# Fitting a nanobody to a bacterial cupin

The surface this nanobody covers on its target, a bacterial cupin, is a stretch of beta strands edged by loops. Aromatic and aliphatic side chains lie among charged ones, with the cupin's C-terminal tail at one side.

The target sequence: MDTTTVVPAVPSVPSVAFLADAATADLPPASPKPTSTTGQQETTRTLWQSPDGLAEVGVWECDPGHFTATRDGYDEFCQVLAGSATIRTEGGEAVELRPGSTLAMPAGWRGTWEVHETLRKVYVLRTHKAGA

The starting nanobody: EVQLVESGGGLVQPGGSLRLSCTASGMITRIRFMGWYRQAPGNQRELAATIFSGGTTEYADSVKGRFTISRDKNTVYLQMNSLKPEDTAVYYCHLSFFSGSPDTIDYWGQGTQVTVSS

Predicted structure:
Amino acid sequence: MDTTTVVPAVPSVPSVAFLADAATADLPPASPKPTSTTGQQETTRTLWQSPDGLAEVGVWECDPGHFTATRDGYDEFCQVLAGSATIRTEGGEAVELRPGSTLAMPAGWRGTWEVHETLRKVYVLRTHKAGA
Amino acid sequence: EVQLVESGGGLVQPGGSLRLSCTASGMITRIRFMGWYRQAPGNQRELAATIFSGGTTEYADSVKGRFTISRDKNTVYLQMNSLKPEDTAVYYCHLSFFSGSPDTIDYWGQGTQVTVSS
């Protein structure tokens, strides 16, 4: 008999997405950051996107300078791996970032970033459905 | 840059159907969602339907059960059934994607007219 055990109709166990060292991983060639006011370059390597497209994990790097940012309809959780920056919430206080710094920018957040030394972070995004 | 090409609008009688399509081209990397907003004369632009990158959908209450949004890669479709005069509007394709990490960039189509009249 040339049959193996019947595989259940459900999908196979998904593989892990893995990056051994995000702090030193190669990233794609940099490109101009659209919200930069100082001509910064940025680069992103997406490690994983959930099957429904609502979550993403990746690594990002950006040159020194200034840019504006919003989180319209999504949260970002991130940890700084290298570099330094000051993040300023619109109408609020500034926070200094260094390697090890961990932050959450909830949906609706707006503010500015001043990058002092080339900044690299690992991030997780969670997109909200409209009206949530 | 990114370009959105819309088609499928037109004149239809009440109860009829139309299918809109919108194809995005250019350097698009991480689509958040594509969708359709509509604007009747004298009104604000309002959501009609959205499809997120993984297939989750959202509809305005006024179109639920009559409109179906779908996506194939960079092309989004809106199947509009049981059309009513109240659906008369310019329908705008809406694309949102992440650029860098993570800023959003939004593009809007030029609009396609849908007219539902006797």

Every structure and binding effect here, however plausible, is computed rather than measured. Each mutant is made from the best design so far, the incumbent, and compared with it.

At the outset, the binder's CDR3 loop lies across the target's Trp60, Tyr74 and Leu125. CDR1 supplies two arginines, while CDR2 rests against the target's Leu54 and tail.

## CDR3 on the strands, CDR2 at the rim

What does S99K do in CDR3? The ranking barely moves, and the incumbent stays. Serine only grazes the target's Pro34 and Glu42. Lysine settles against Pro34, but the binder's Ile105 loses its contact there, suggesting an even trade.

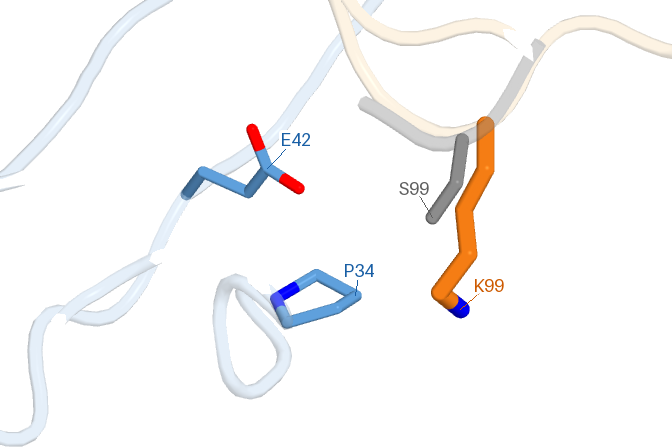
S99K near Pro34 and Glu42, with the old side chain gray, the new one orange and target residues blue. In every panel, a dashed line is a polar contact in that particular model; only those that persist from model to model count as bonds in the text.

Does a large aromatic in CDR2, T57W, matter? The substitution is computed to be neutral and is dropped. Tryptophan, like threonine, merely brushes the target's Lys129, and the binder's Ile105 again leaves the target's Pro34.

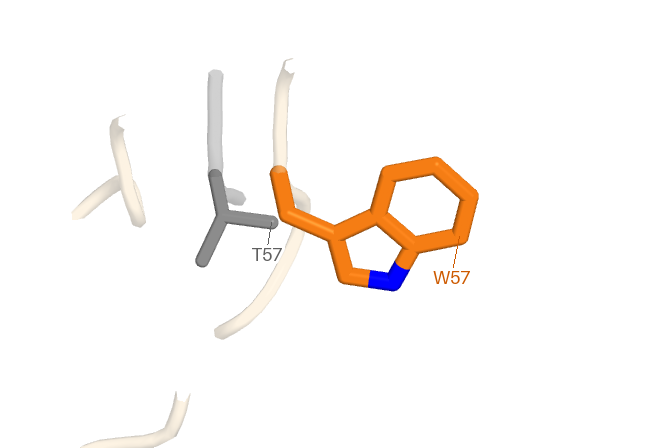
T57W, with no target residue near enough to draw.

How do S53M and G54R fare together? They rank about level with the incumbent, which remains. Methionine skims the target's Gln49 much as serine does, and arginine turns a faint contact with the target's Pro51 into packing, to no evident benefit.

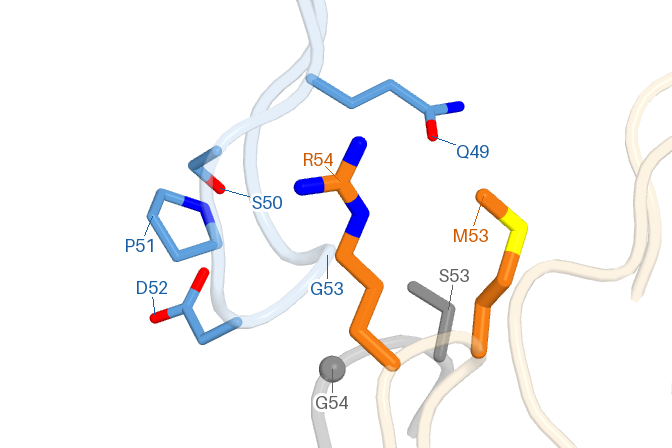
S53M and G54R beside the target's Gln49 through Gly53.

What about S101Q, over the strands? By the model, binding is about as likely as before, so serine stays. Glutamine keeps the contact with the target's Trp60 and also reaches Lys121, which apparently adds little.

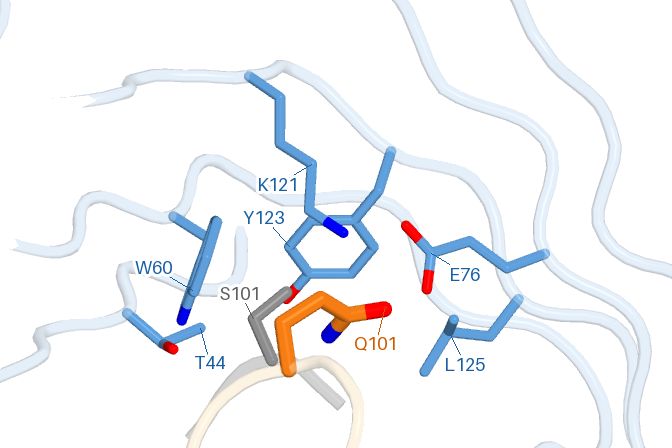
S101Q among the target's Trp60, Lys121 and Tyr123.

What comes of enlarging two rings with F52W and F98W? The mutant ranks about the same and is set aside. Trp52 covers the target's Leu54, Thr127 and Lys129 just as phenylalanine does, while Trp98 keeps the target's Leu125 and adds Tyr74. The CDR3 backbone also gains hydrogen bonds to the target's Glu42 and Lys121, so extra contacts need not raise a design's rank.

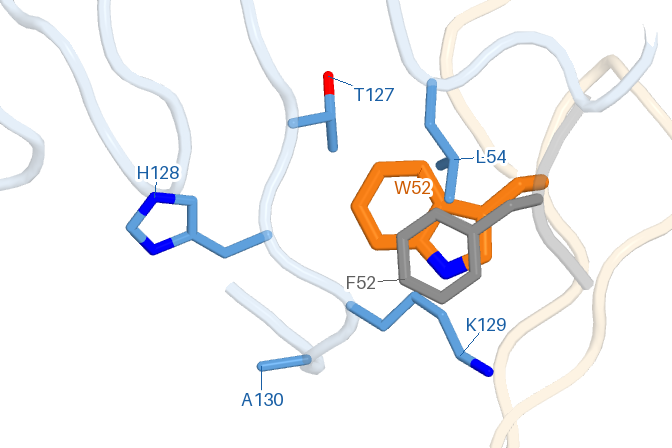
F52W against the target's Leu54, Thr127 and Lys129.

Does the nonpolar S101V shift anything? Its computed effect is negligible, and the incumbent holds. Valine retains the packing against the target's Trp60, adds a backbone hydrogen bond to it, and reaches Tyr123 and Leu125. These contacts do not explain the flat result.

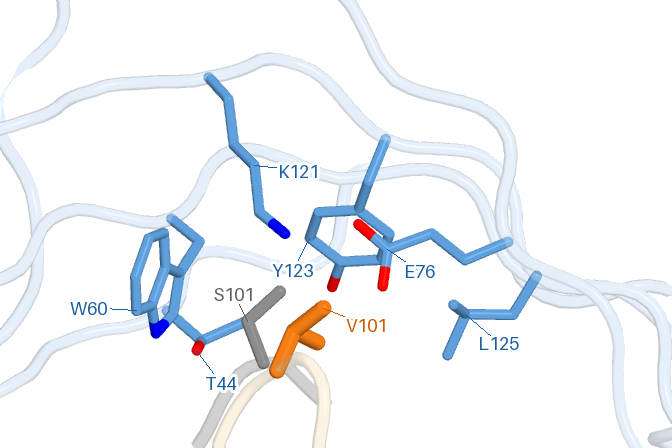
S101V facing the target's Trp60, Tyr123 and Leu125.

And G54W combined with S101K? This pair ranks lower and is discarded. The binder can no longer be placed reliably, so there are no new contacts to read. Bulk by the target's Pro51 loop or charge beside its Trp60 could be responsible, but neither substitution is tested alone.

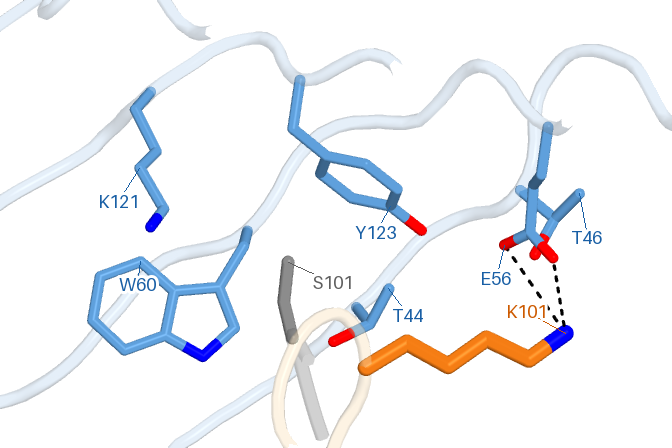
S101K with the target's Glu56, Trp60, Lys121 and Tyr123.

## Charged side chains across the CDRs

What happens with R32T in CDR1? It is computed to be unfavorable, so arginine stays. The binder's Arg32 lies against the target's Tyr74 and hydrogen-bonds to the backbone of Asp72. The mutant has no dependable pose, but threonine is probably too short to do both jobs.

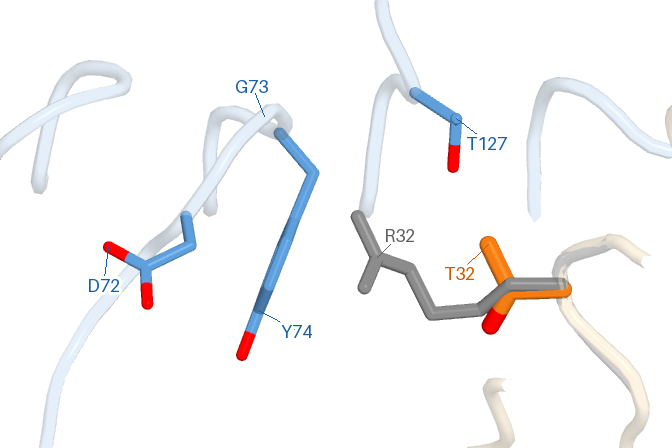
R32T laid onto the incumbent's pose, near the target's Asp72, Gly73, Tyr74 and Thr127.

How does E58S play out in CDR2? The mutant ranks higher and becomes the incumbent. Glutamate touches the target's Ala130 and bonds to its backbone, whereas serine only grazes Lys129 and Ala130. The binder's Ser101 also loses its packing against the target's Trp60. Lost contacts do not account for the gain, though shedding a charge may lower the cost of displacing water.

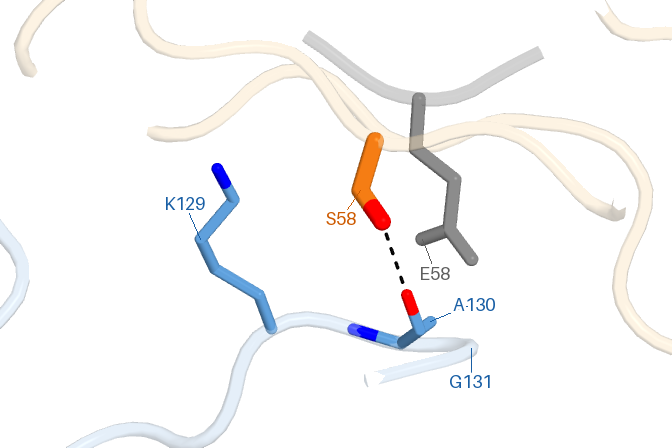
E58S beside the target's Lys129, Ala130 and Gly131.

Does one extra methylene, D103E, make a difference? By the model, this mutant is less likely to bind, and it is dropped. The binder's Asp103 forms salt bridges with the target's Lys33 and Arg71, while glutamate leaves the pose uncertain. Since the charge is unchanged, the site seems sensitive to where the carboxylate sits.

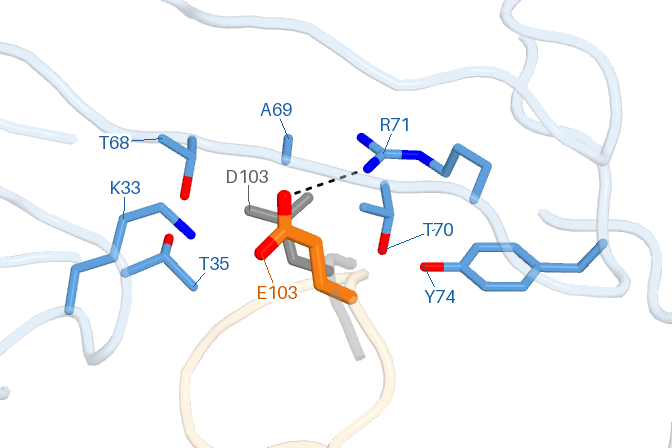
D103E with the target's Lys33, Arg71 and Tyr74.

## Around the edges of the footprint

What follows when G100H puts a ring on CDR3? The substitution is computed to be favorable and is carried forward. Histidine preserves glycine's backbone hydrogen bond to the target's Thr44 and adds packing against Ser31. Elsewhere, the binder's Arg30 and Ser101 gain hydrogen bonds to the target's Tyr123 and Glu42, respectively, and its Phe98 meets the target's Tyr74. The ring may help seat the whole loop.

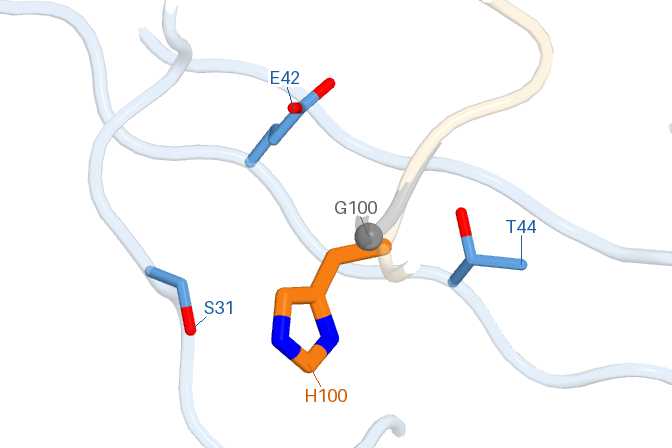
G100H near the target's Ser31, Glu42 and Thr44.

How does CDR2 respond to G55Y with T57E? The mutant ranks far lower and is rejected. Position 55 has no lasting target contact either way, and position 57 still just brushes the target's Lys129. The binder's Arg32 loses its packing against the target's Thr127, which hardly explains so large a fall. The loop may need glycine's flexibility or tolerate an acid poorly.

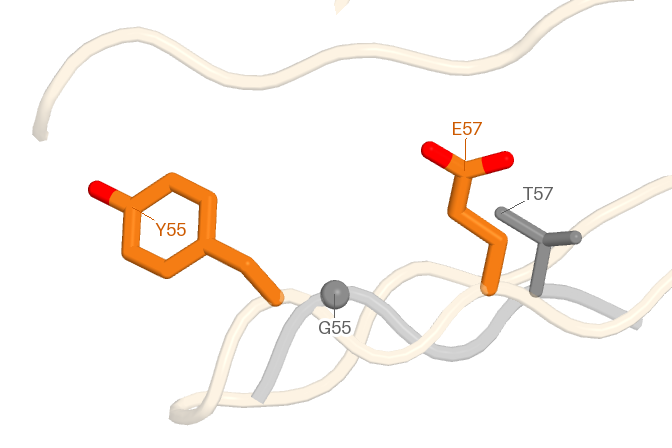
G55Y and T57E, with no target residue in drawing range.

What of F33L in CDR1 together with T56V in CDR2? Binding becomes more likely, by the model, and this is the new incumbent. Neither residue at position 33 steadily touches the target. Valine keeps threonine's contact with the target's Lys129 and adds Asp52. Its extra methyl group may fit more snugly, though Leu33 could equally act from within the nanobody.

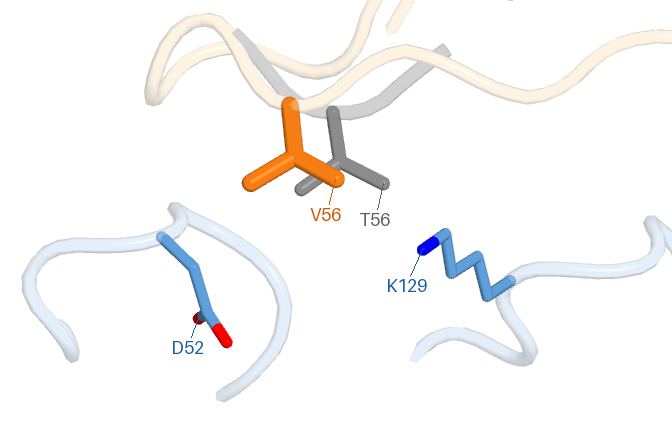
T56V with the target's Asp52 and Lys129.

## The target's tail and the CDR3 patch

Where does the reversion S58E lead when paired with T104G? The pair is computed to be strongly unfavorable, leaving the incumbent in place. Ser58 by now bonds to the backbone of the target's Lys129, and glutamate moves that bond to Ala130. Gly104 keeps the backbone bond to the target's Tyr74 but lacks threonine's packing against it. The binder's Arg30 loses the target's Tyr123, while its Ile105 regains the target's Pro34. Both the restored acid and a looser CDR3 may contribute.

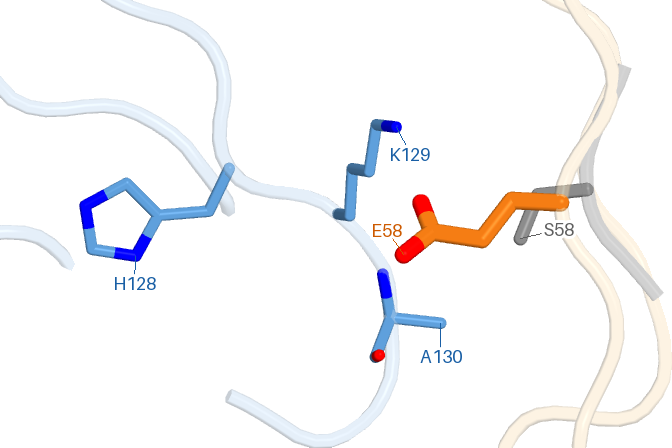
S58E beside the target's His128, Lys129 and Ala130.

What does P102K do in the middle of CDR3? It ranks far lower, so proline stays. Pro102 nestles among the target's Trp60, Glu76, Tyr123 and Leu125, and its backbone bonds to Tyr74. Lysine yields no trustworthy pose. Despite the nearby acid, this largely nonpolar patch probably suits a compact, rigid ring better than a long, charged chain.

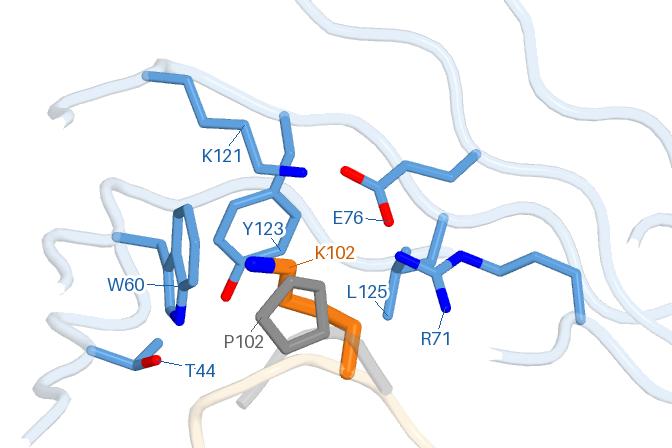
P102K among the target's Trp60, Glu76, Tyr123 and Leu125.

How about S99D? By the model, the mutant is less likely to bind, and it is not kept. Neither side chain holds a steady target contact here, but the binder's Arg30 loses its bond to the target's Tyr123. Given lysine's neutral result in the starting design, negative charge may disturb the loop indirectly.

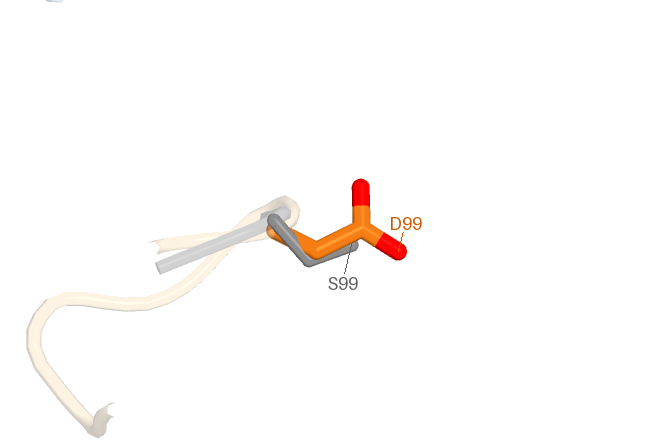
S99D, with no target residue close enough to show.

## The whole interface

The best design carries F33L, T56V, E58S and G100H. It ranks far higher than the start, and its interface is predicted with moderate confidence.

Its sequence: EVQLVESGGGLVQPGGSLRLSCTASGMITRIRLMGWYRQAPGNQRELAATIFSGGVTSYADSVKGRFTISRDKNTVYLQMNSLKPEDTAVYYCHLSFFSHSPDTIDYWGQGTQVTVSS

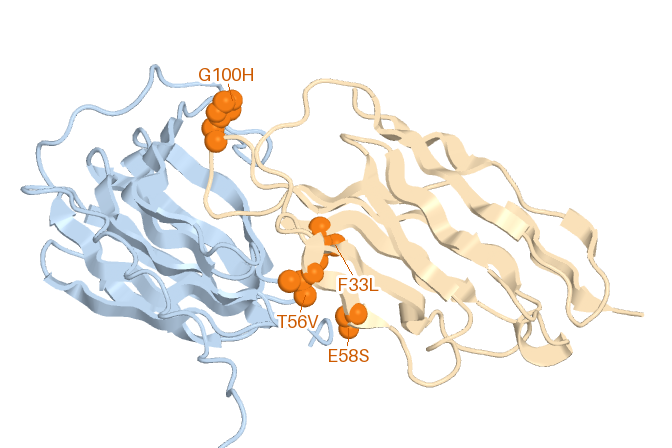
The final complex, with the target pale blue, the binder pale orange and the substituted side chains as orange spheres.

The predictions favor a binder anchored through CDR3, with compact Pro102 on the target's aromatic and leucine patch, short, acidic Asp103 between the target's Lys33 and Arg71, and the ring of His100 against its Ser31. The target's Tyr74 is covered by the binder's long Arg32, aromatic Phe98 and Thr104. The binder's Arg30 pairs with the target's Glu56, although no substitution tests it.

Along the tail, the predictions favor small, uncharged Ser58, accept either phenylalanine or tryptophan at binder position 52, and support Val56 and Leu33 as a pair. Extra bulk at binder positions 98 or 101 brings no computed gain. They argue against shortening Arg32, lengthening Asp103, or placing lysine at 102 or aspartate at 99, and against the combinations G54W with S101K, G55Y with T57E, and S58E with T104G.